Nanobody design against a Burkholderiaceae plasmid stabilization protein

A tryptophan sat at one side of our site, on a strand of the target, a plasmid stabilization protein from Burkholderiaceae. Next to it lay a helical surface where hydrophobic side chains mingled with a lysine and several aspartates. Every structure and outcome here came from computational prediction, and real binding may differ.

The target sequence: MALDVTWSQEALDDLKRLYDFLVLNNPAAATQSTIDLIDGVDFVVDNPGLAVKLPQFAPVDIRRAFVSRYEIRFAFNLSDDQIDVVRIFSQREDR

The starting nanobody, numbered sequentially along its chain: EVQLVESGGGVVQPGGSLRLSCVASRITSSINFMAWYRQTPGNQRDWLATILGEDRIGYADSVKGRFTVSRDNAKNTVYLQMNSLRPEDTALYYCRDLLSSYWGQGTLVTVSS

Predicted structure:
């Protein structure tokens, strides 16, 4: 059974913020790096064992995976066969 | 689920123009996170242009200044206006819904004299 993926508004805002940062520093690569991040989300959804539980968020099932230089946080609702992308951070970004 | 249908491909001479359309069939698919790609035989799909949210549009260097993306929210349609076409632009052109990763079937553009 395939898992459905959705993106929270906060995750979409994170994606836009990361794009805006990349455009300032590396304009030639900014869009391609953003698409690579989105492709990486799809890869994790297809391989959910790559996402590691963050127990400090219990009882909410929050997990994280790394894609390139980015940390992606997911909310897993396996009873509904659903994974939500909830936050995206760069490795050197203040949280 | 999302269904995407590309159209507008055809045969055109070098220096000509074409406008491609990508119609999304589901309202829950956001045309605010869409991308255009193209593919030649035996190669991977090459990224061309992306819409990220309401006001962010990015282009690959190979098409910047020649191709323009726009959208019509009332028709749930994204367009790729292609100007100053060259023989190396000959390819199958696809649109992609970034958030669901659905792809259209592609529309063929041939640029030859």
């Amino acid at each position: 059974m395939a898992l459905d993926v959705t993106w929270s508004q906060e995750a979409l805002d994170d994606l836009k913020r990361l794009y805006d940062f990349l455009v300032l520093n590396n304009p030639a690569a900014a869009t391609q790096s953003t698409i690579d991040l989105i492709d990486g989300v799809d890869f994790v959804v297809d391989n959910p064992g790559l996402a590691v539980k963050l127990p400090q968020f219990a009882p909410v099932d929050i997990r994280r995976a790394f894609v390139s230089r980015y940390e992606i946080r997911f909310a897993f609702n396996l009873s509904d066969d659903q994974i939500d992308v909830v936050r995206i951070f760069s490795q050197r970004e203040d949280r | 689920e999302v269904q995407l249908v590309e159209s507008g491909g055809g045969v055109v001479q070098p220096g000509g123009s074409l406008r491609l359309s990508c119609v999304a069939s589901r309202i829950t698919s956001s045309i605010n996170f869409m991308a255009w790609y193209r593919q030649t035989p035996g190669n991977q799909r090459d990224w061309l242009a992306t819409i990220l949210g309401e006001d962010r549009i990015g282009y690959a260097d190979s098409v910047k200044g020649r191709f323009t993306v726009s959208r019509d929210n009332a028709k749930n349609t994204v367009y790729l206006q292609m100007n100053s076409l060259r023989p190396e632009d000959t390819a199958l052109y696809y649109c992609r819904d970034l958030l669901s990763s659905y792809w259209g079937q592609g529309t063929l553009v041939t640029v030859s004299s």

In the starting model, the nanobody's CDR3 reached that tryptophan, W7, along with target I38, D39 and D42. CDR1 met target L12, while CDR2 and framework W47 covered the helical surface around target Y19 and I35. A script chose the changes, always in the nanobody, and each variant was built on and compared with the running best.

1. We began with L52K in CDR2 and L98M in CDR3. L52 had rested against target Y19 and T34, and L98 against I38. These changes on the target: probable impairment. The variant could not be placed reliably. A charge in place of a packed leucine may have been unwelcome, but either change could have been responsible.

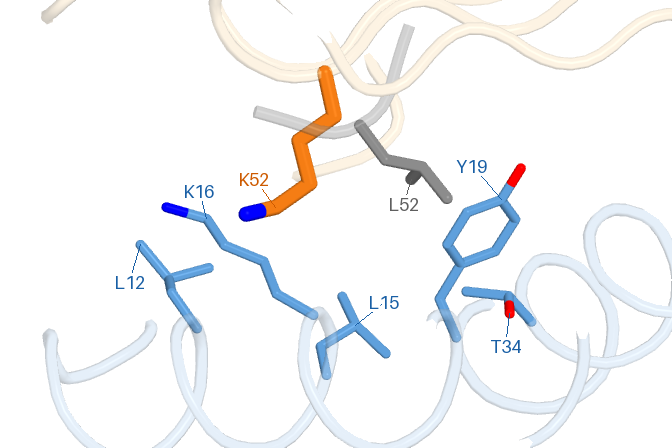
L52K laid onto the earlier pose near target Y19 and T34, with old side chains gray, new ones orange and target residues blue. Throughout, dashed lines are the polar contacts of just the one model drawn; a bond that most other predictions lack is treated as absent in the text.

2. Next came F33Y in CDR1 and I57L in CDR2. F33 had leaned on target L12, and I57 had only grazed Y19. The pair was predicted to be binding-neutral. Both contacts persisted, as one might expect when a ring replaces a ring and one aliphatic residue replaces another. We stayed with the starting design.

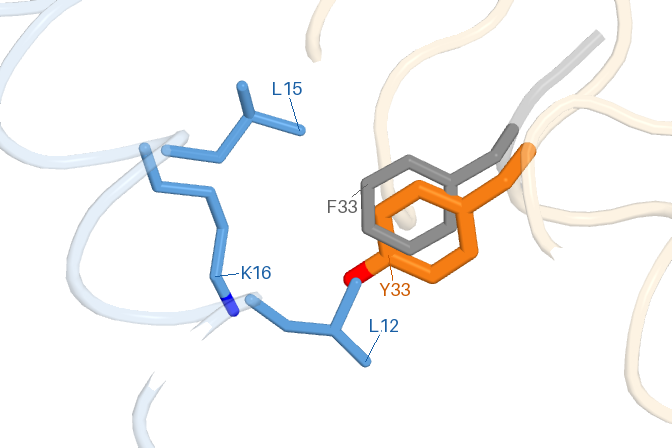
F33Y beside target L12, L15 and K16.

3. L99G and S101Y both altered CDR3, where L99 had nestled against target W7 and L12, and S101 had hydrogen-bonded to D42. On the prediction, I'd call this pair a loser for binding the target. No dependable complex emerged. Glycine removes a hydrophobic side chain and loosens the loop, while tyrosine needs much more room than serine, so both were suspects.

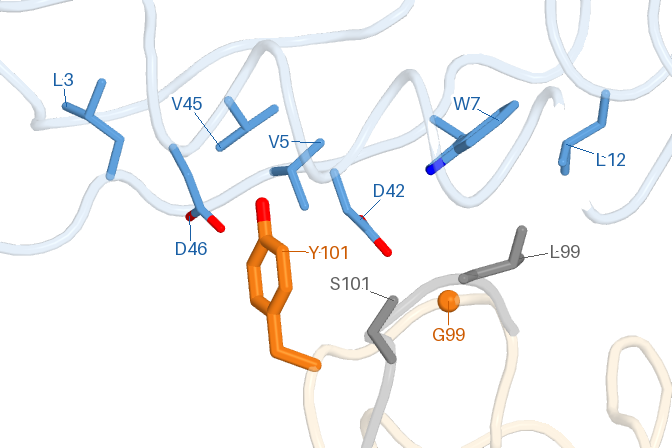
S101Y and L99G laid onto the earlier pose near target W7, L12 and D42.

4. This variant combined T50V in CDR2 with L99P. T50 had lain against target T31 and I35, and L99 against W7 and L12. Following these changes, predicted binding to the target was greatly enhanced, and both were carried forward. V50 kept the same neighbors, and P99 made a backbone hydrogen bond to W7. Nanobody W47 traded its contact with target I35 for a hydrogen bond to Q32. Valine plausibly suited the nonpolar contact and proline may have stiffened the loop, but their shares could not be separated.

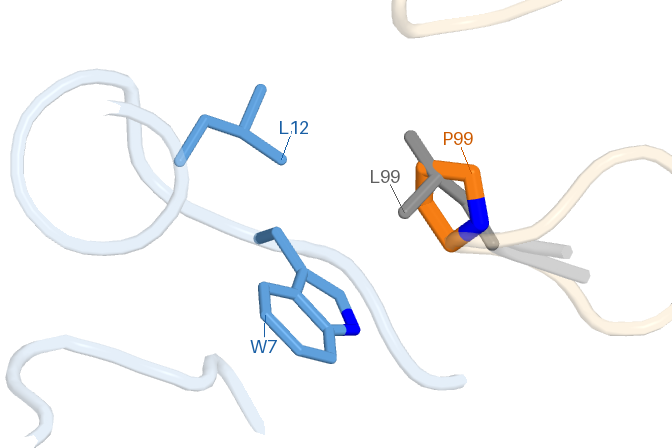
L99P beside target W7 and L12.

5. Then came F33D, with S100T in CDR3. F33 by now touched target L12 and K16, while S100 had no lasting partner. As a result of these changes, predicted affinity increased, and this became the running best. D33 formed a salt bridge with K16, and T100 brushed target V5 and T6. The pose shifted, bringing nanobody V50 onto target T34, L52 onto L15 and W47 back onto I35. The charge pair was an appealing explanation, though neither change was tested alone.

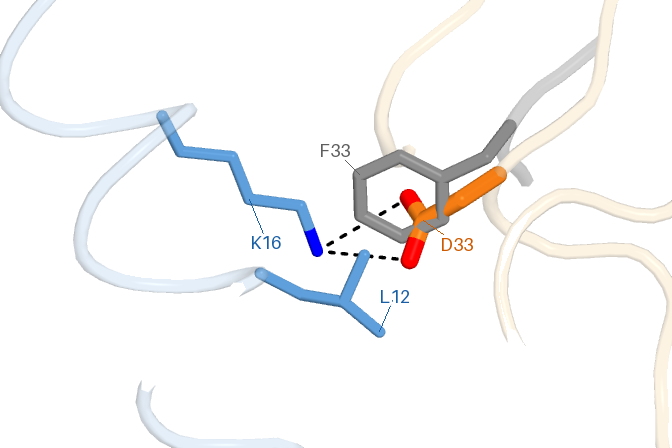
F33D beside target L12 and K16.

6. D33E and R96N altered residues that formed salt bridges, D33 with target K16 and R96, in CDR3, with D42. With both changes, the complex was expected to be far less stable. E33 still paired with K16 and also touched L12, but N96 found no regular partner. That pointed toward the lost bridge to D42, without clearing the longer glutamate.

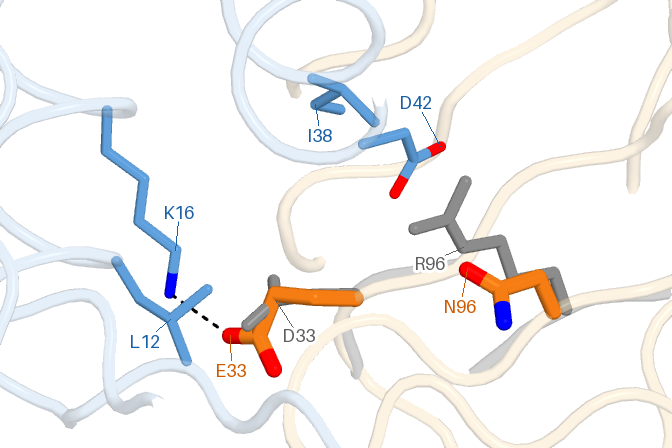
D33E and R96N among target L12, K16, I38 and D42.

7. L52D and R56V both fell in CDR2. L52 had sat against target L15 and K16, while R56 had lain along K16 and Y19 and formed a salt bridge with D20. These changes on the target: probable severe impairment. The model settled on no trustworthy arrangement. Aspartate is a poor partner for a leucine, and valine cannot pair with D20, so either might have hurt.

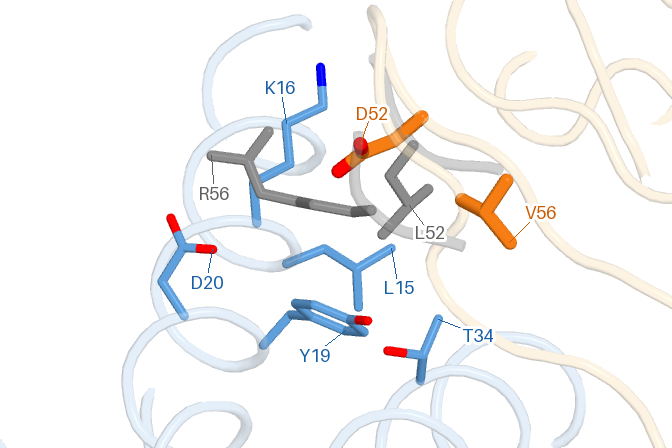
L52D and R56V laid onto the earlier pose near target L15, K16, Y19 and D20.

8. Here I57P accompanied P99L. I57 had skimmed target Y19, while P99 had touched L12 and shared a backbone-to-backbone hydrogen bond with W7. The pair was a large predicted loss for binding. Yet L99 kept both interactions, and P57 added a backbone hydrogen bond to Y19. The contacts did not explain the result.

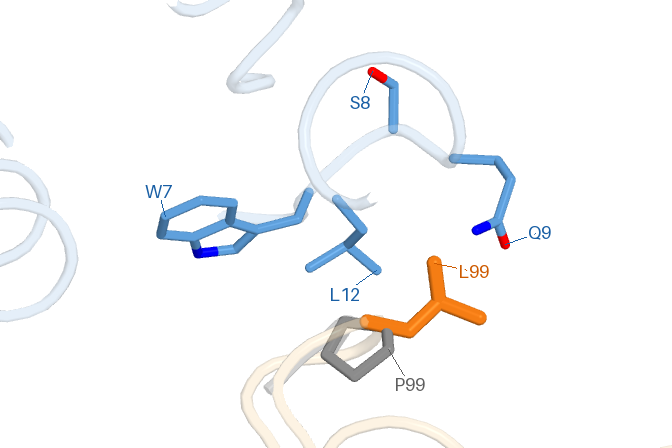
P99L beside target W7, S8, Q9 and L12.

9. I57L then came alone, at that glancing contact with target Y19. Going by the model, I'd call it neutral for binding the target. L57 made a backbone hydrogen bond to Y19 with no evident benefit, suggesting that this peripheral position cared little which isomer it held. The running best kept I57.

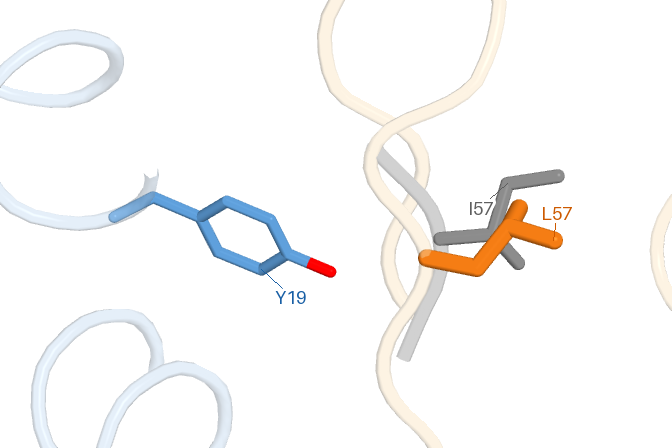
I57L beside target Y19.

10. P99L also came alone, replacing the proline that met target W7 and L12. Following this change, modelled binding was sharply reduced. L99 preserved the backbone bond and the L12 contact; elsewhere, nanobody D33 gained contact with L12 and V50 lost target T34. This could account for the drop in variant 8. Proline perhaps held the loop in a shape that suited this particular pose.

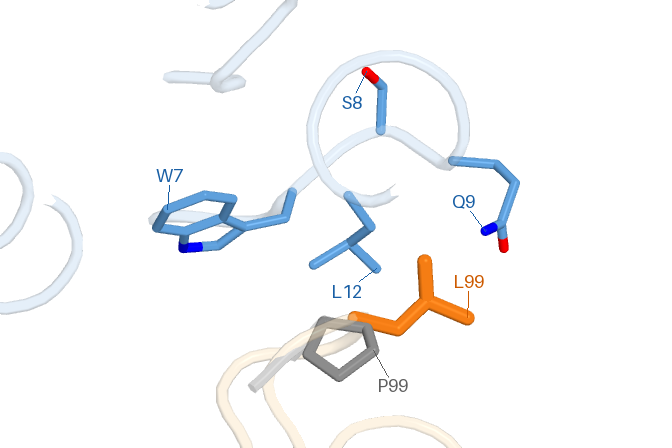
P99L on its own, near target W7 and L12.

11. R56Y was paired with P99M. R56 had engaged target K16, Y19 and D20, and P99 had met W7 and L12. As a result, computed affinity decreased steeply. No convincing placement was found. Tyrosine gave up the charge facing D20 and methionine gave up proline's rigidity, and either could have mattered.

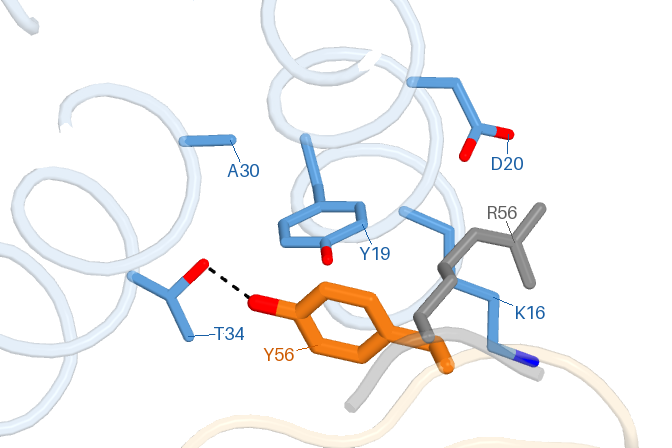
R56Y near target K16, Y19 and D20.

12. R56Q altered only the arginine that lay along target K16 and Y19 and paired with D20. Once the nanobody acquired it, the predicted complex was much less stable. Q56 still touched Y19 and hydrogen-bonded to D20, but lost the salt bridge and the K16 contact. A shorter, neutral side chain apparently could not replace arginine's reach and charge.

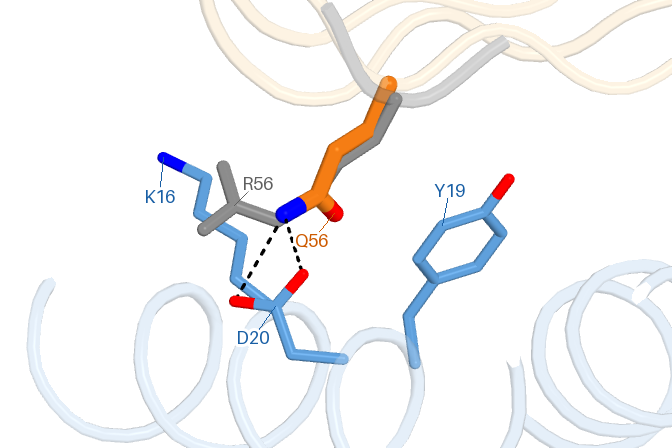
R56Q beside target K16, Y19 and D20.

13. L98N replaced a leucine tucked among target W7, L12 and I38. This change on the target: probable heavy impairment. The model offered no credible complex. With nothing else changed, the likely cause was a polar amide amid hydrophobic neighbors, where it would shed water and get little in return.

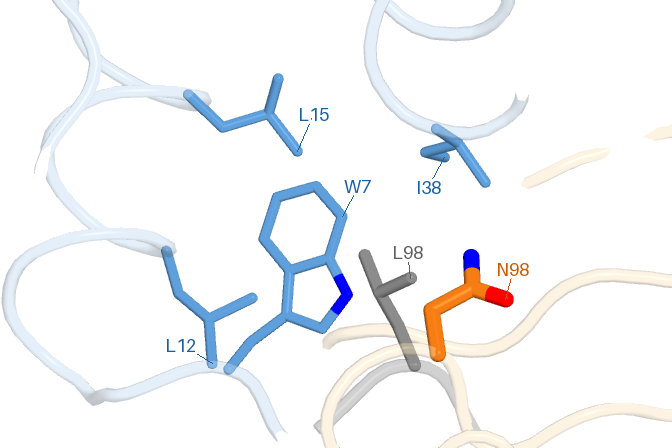
L98N laid onto the earlier pose near target W7, L12, L15 and I38.

14. D33I and R56K altered the partners of target K16 and D20, respectively. Together they were a major loss for predicted binding. The nanobody's position became uncertain. Isoleucine could not form a salt bridge, while lysine kept the charge but lacked arginine's flat, hydrogen-bonding tip. Whether lysine alone would have served remained open.

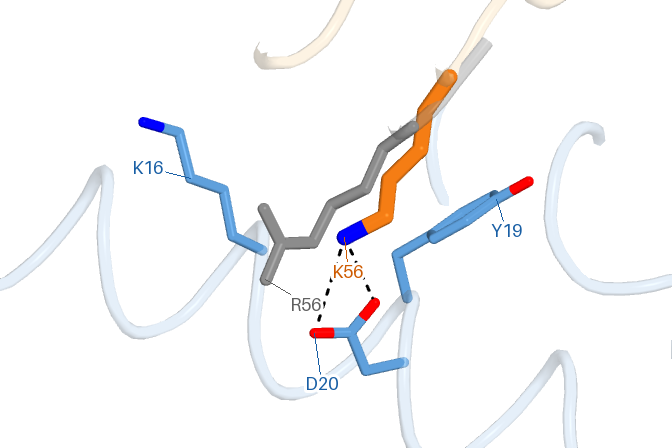
R56K near target K16, Y19 and D20.

15. L52M came with R96E. L52 had contacted target L15 and K16, and R96 had paired with D42. I'd call the combination a predicted loser for binding the target. The nanobody took a different pose, with M52 against target Y19, T34 and I38, and E96 paired with K16. Repulsion from D42 may have driven the move, though methionine could have contributed.

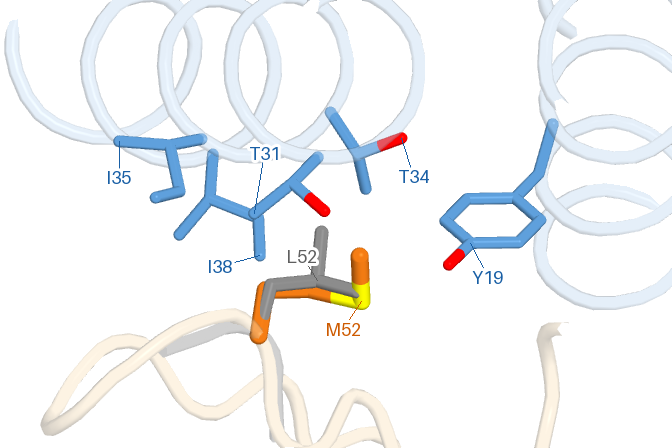
L52M near target Y19, T34 and I38, with the old binder laid onto the new pose.

16. D33F and P99L restored starting residues, replacing the aspartate paired with target K16 and the proline beside W7 and L12. Following these changes, predicted binding was essentially unaltered, and the running best stood. The pose shifted, with F33 against L12 and K16, and L99 against W7 and L12, still bonded to W7 through the backbone. Since P99L alone had been costly, the positions seemed coupled: phenylalanine at 33 apparently supported a pose in which leucine worked.

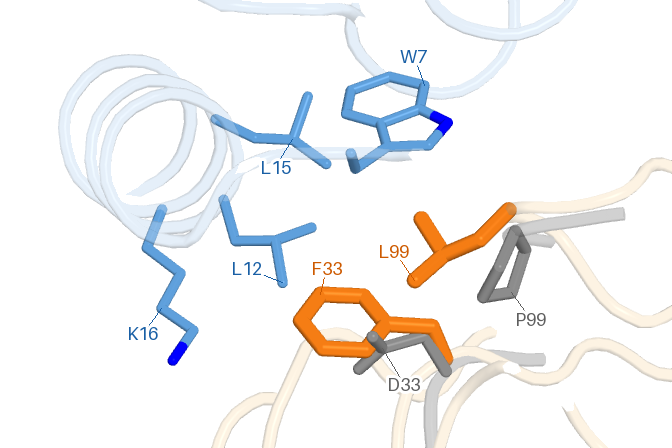
P99L and D33F near target W7, L12 and K16, with the old binder laid onto the new pose.

17. D33P and I57V altered the partner of target K16 and the light contact with Y19. With this pair, the complex was expected to be considerably less stable. P33 touched L12 without any salt bridge, V57 made a backbone hydrogen bond to Y19, and nanobody S101 lost its hydrogen bond to the backbone of target V5. I suspected the proline, but valine was never tested alone.

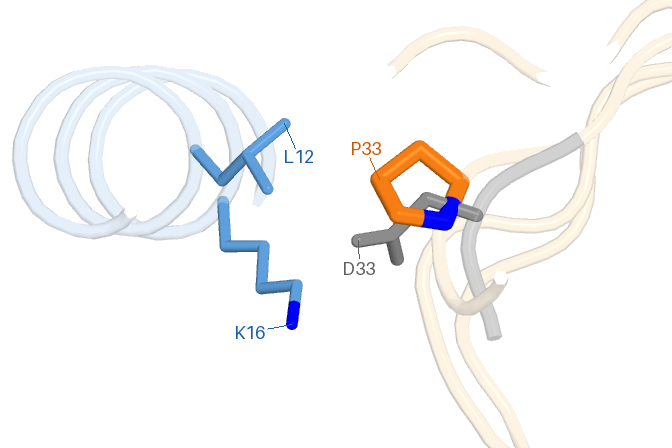
D33P beside target L12 and K16.

18. L98I exchanged the leucine among target W7, L12 and I38 for its isomer. As a result, predicted affinity increased, and the change was carried forward. I98 lay against W7 and I38 and added a backbone hydrogen bond to W7, while the nanobody's framework Y37 gained a hydrogen bond to target D39. Isoleucine branches close to the backbone and favors extended conformations, which may have suited the neighboring strand.

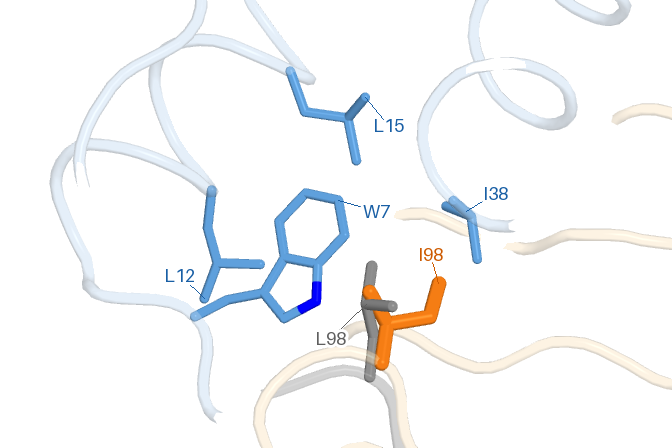
L98I among target W7, L12, L15 and I38.

19. R56P and R96T replaced the arginines paired with target D20 and D42. These changes on the target: probable severe impairment. No reliable pose remained. Neither replacement could form a salt bridge, and proline may also have distorted CDR2.

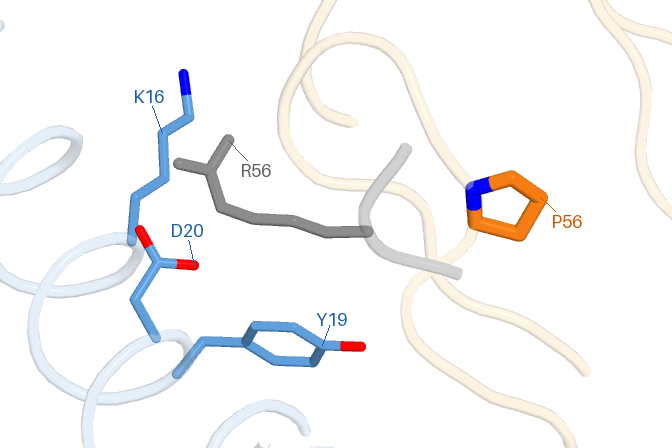
R56P laid onto the earlier pose near target K16, Y19 and D20.

The best design overall was variant 18, carrying F33D, T50V, L98I, L99P and S100T. Its interface was modelled with confidence, and it was predicted to bind far better than the starting nanobody.

Its sequence: EVQLVESGGGVVQPGGSLRLSCVASRITSSINDMAWYRQTPGNQRDWLAVILGEDRIGYADSVKGRFTVSRDNAKNTVYLQMNSLRPEDTALYYCRDIPTSYWGQGTLVTVSS

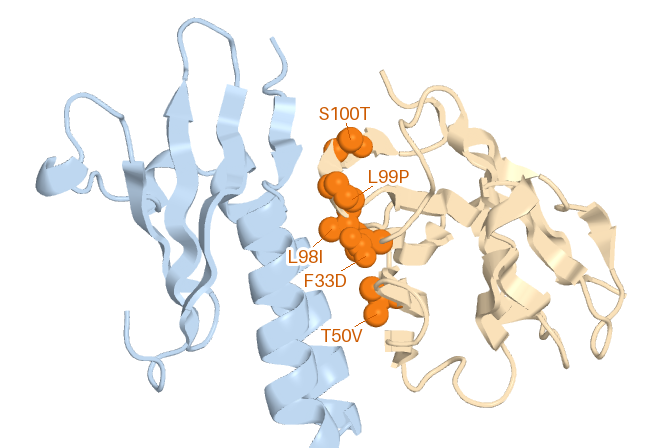
The final complex, with the target pale blue, the binder pale orange and side chains that differ from the start as orange spheres.

So what did this target want? At the strand, the predictions favored a CDR3 that hydrogen-bonded through its backbone to target W7, with S101 reaching the backbone of V5. They preferred a hydrophobic residue at nanobody position 98, isoleucine over leucine, against W7 and I38. Proline at 99 was favored when position 33 held aspartate, although phenylalanine at 33 with leucine at 99 did about as well as that pairing.

Across the helices, the best model matched charges: nanobody R56 with target D20, R96 with D42, and D33 with K16. The evidence was cleanest for R56, since the others were only changed in pairs. Nanobody W47, V50 and L52 supplied nonpolar cover over target T31, T34, I35 and L15, and Y37 hydrogen-bonded to D39. Position 57 accepted leucine without gain.

The predictions argued against a polar amide at 98, against replacing either arginine and, less directly, against a charge at 52. Above all, they favored keeping hydrophobic side chains against the target's hydrophobic patch and long, positive ones opposite D20 and D42.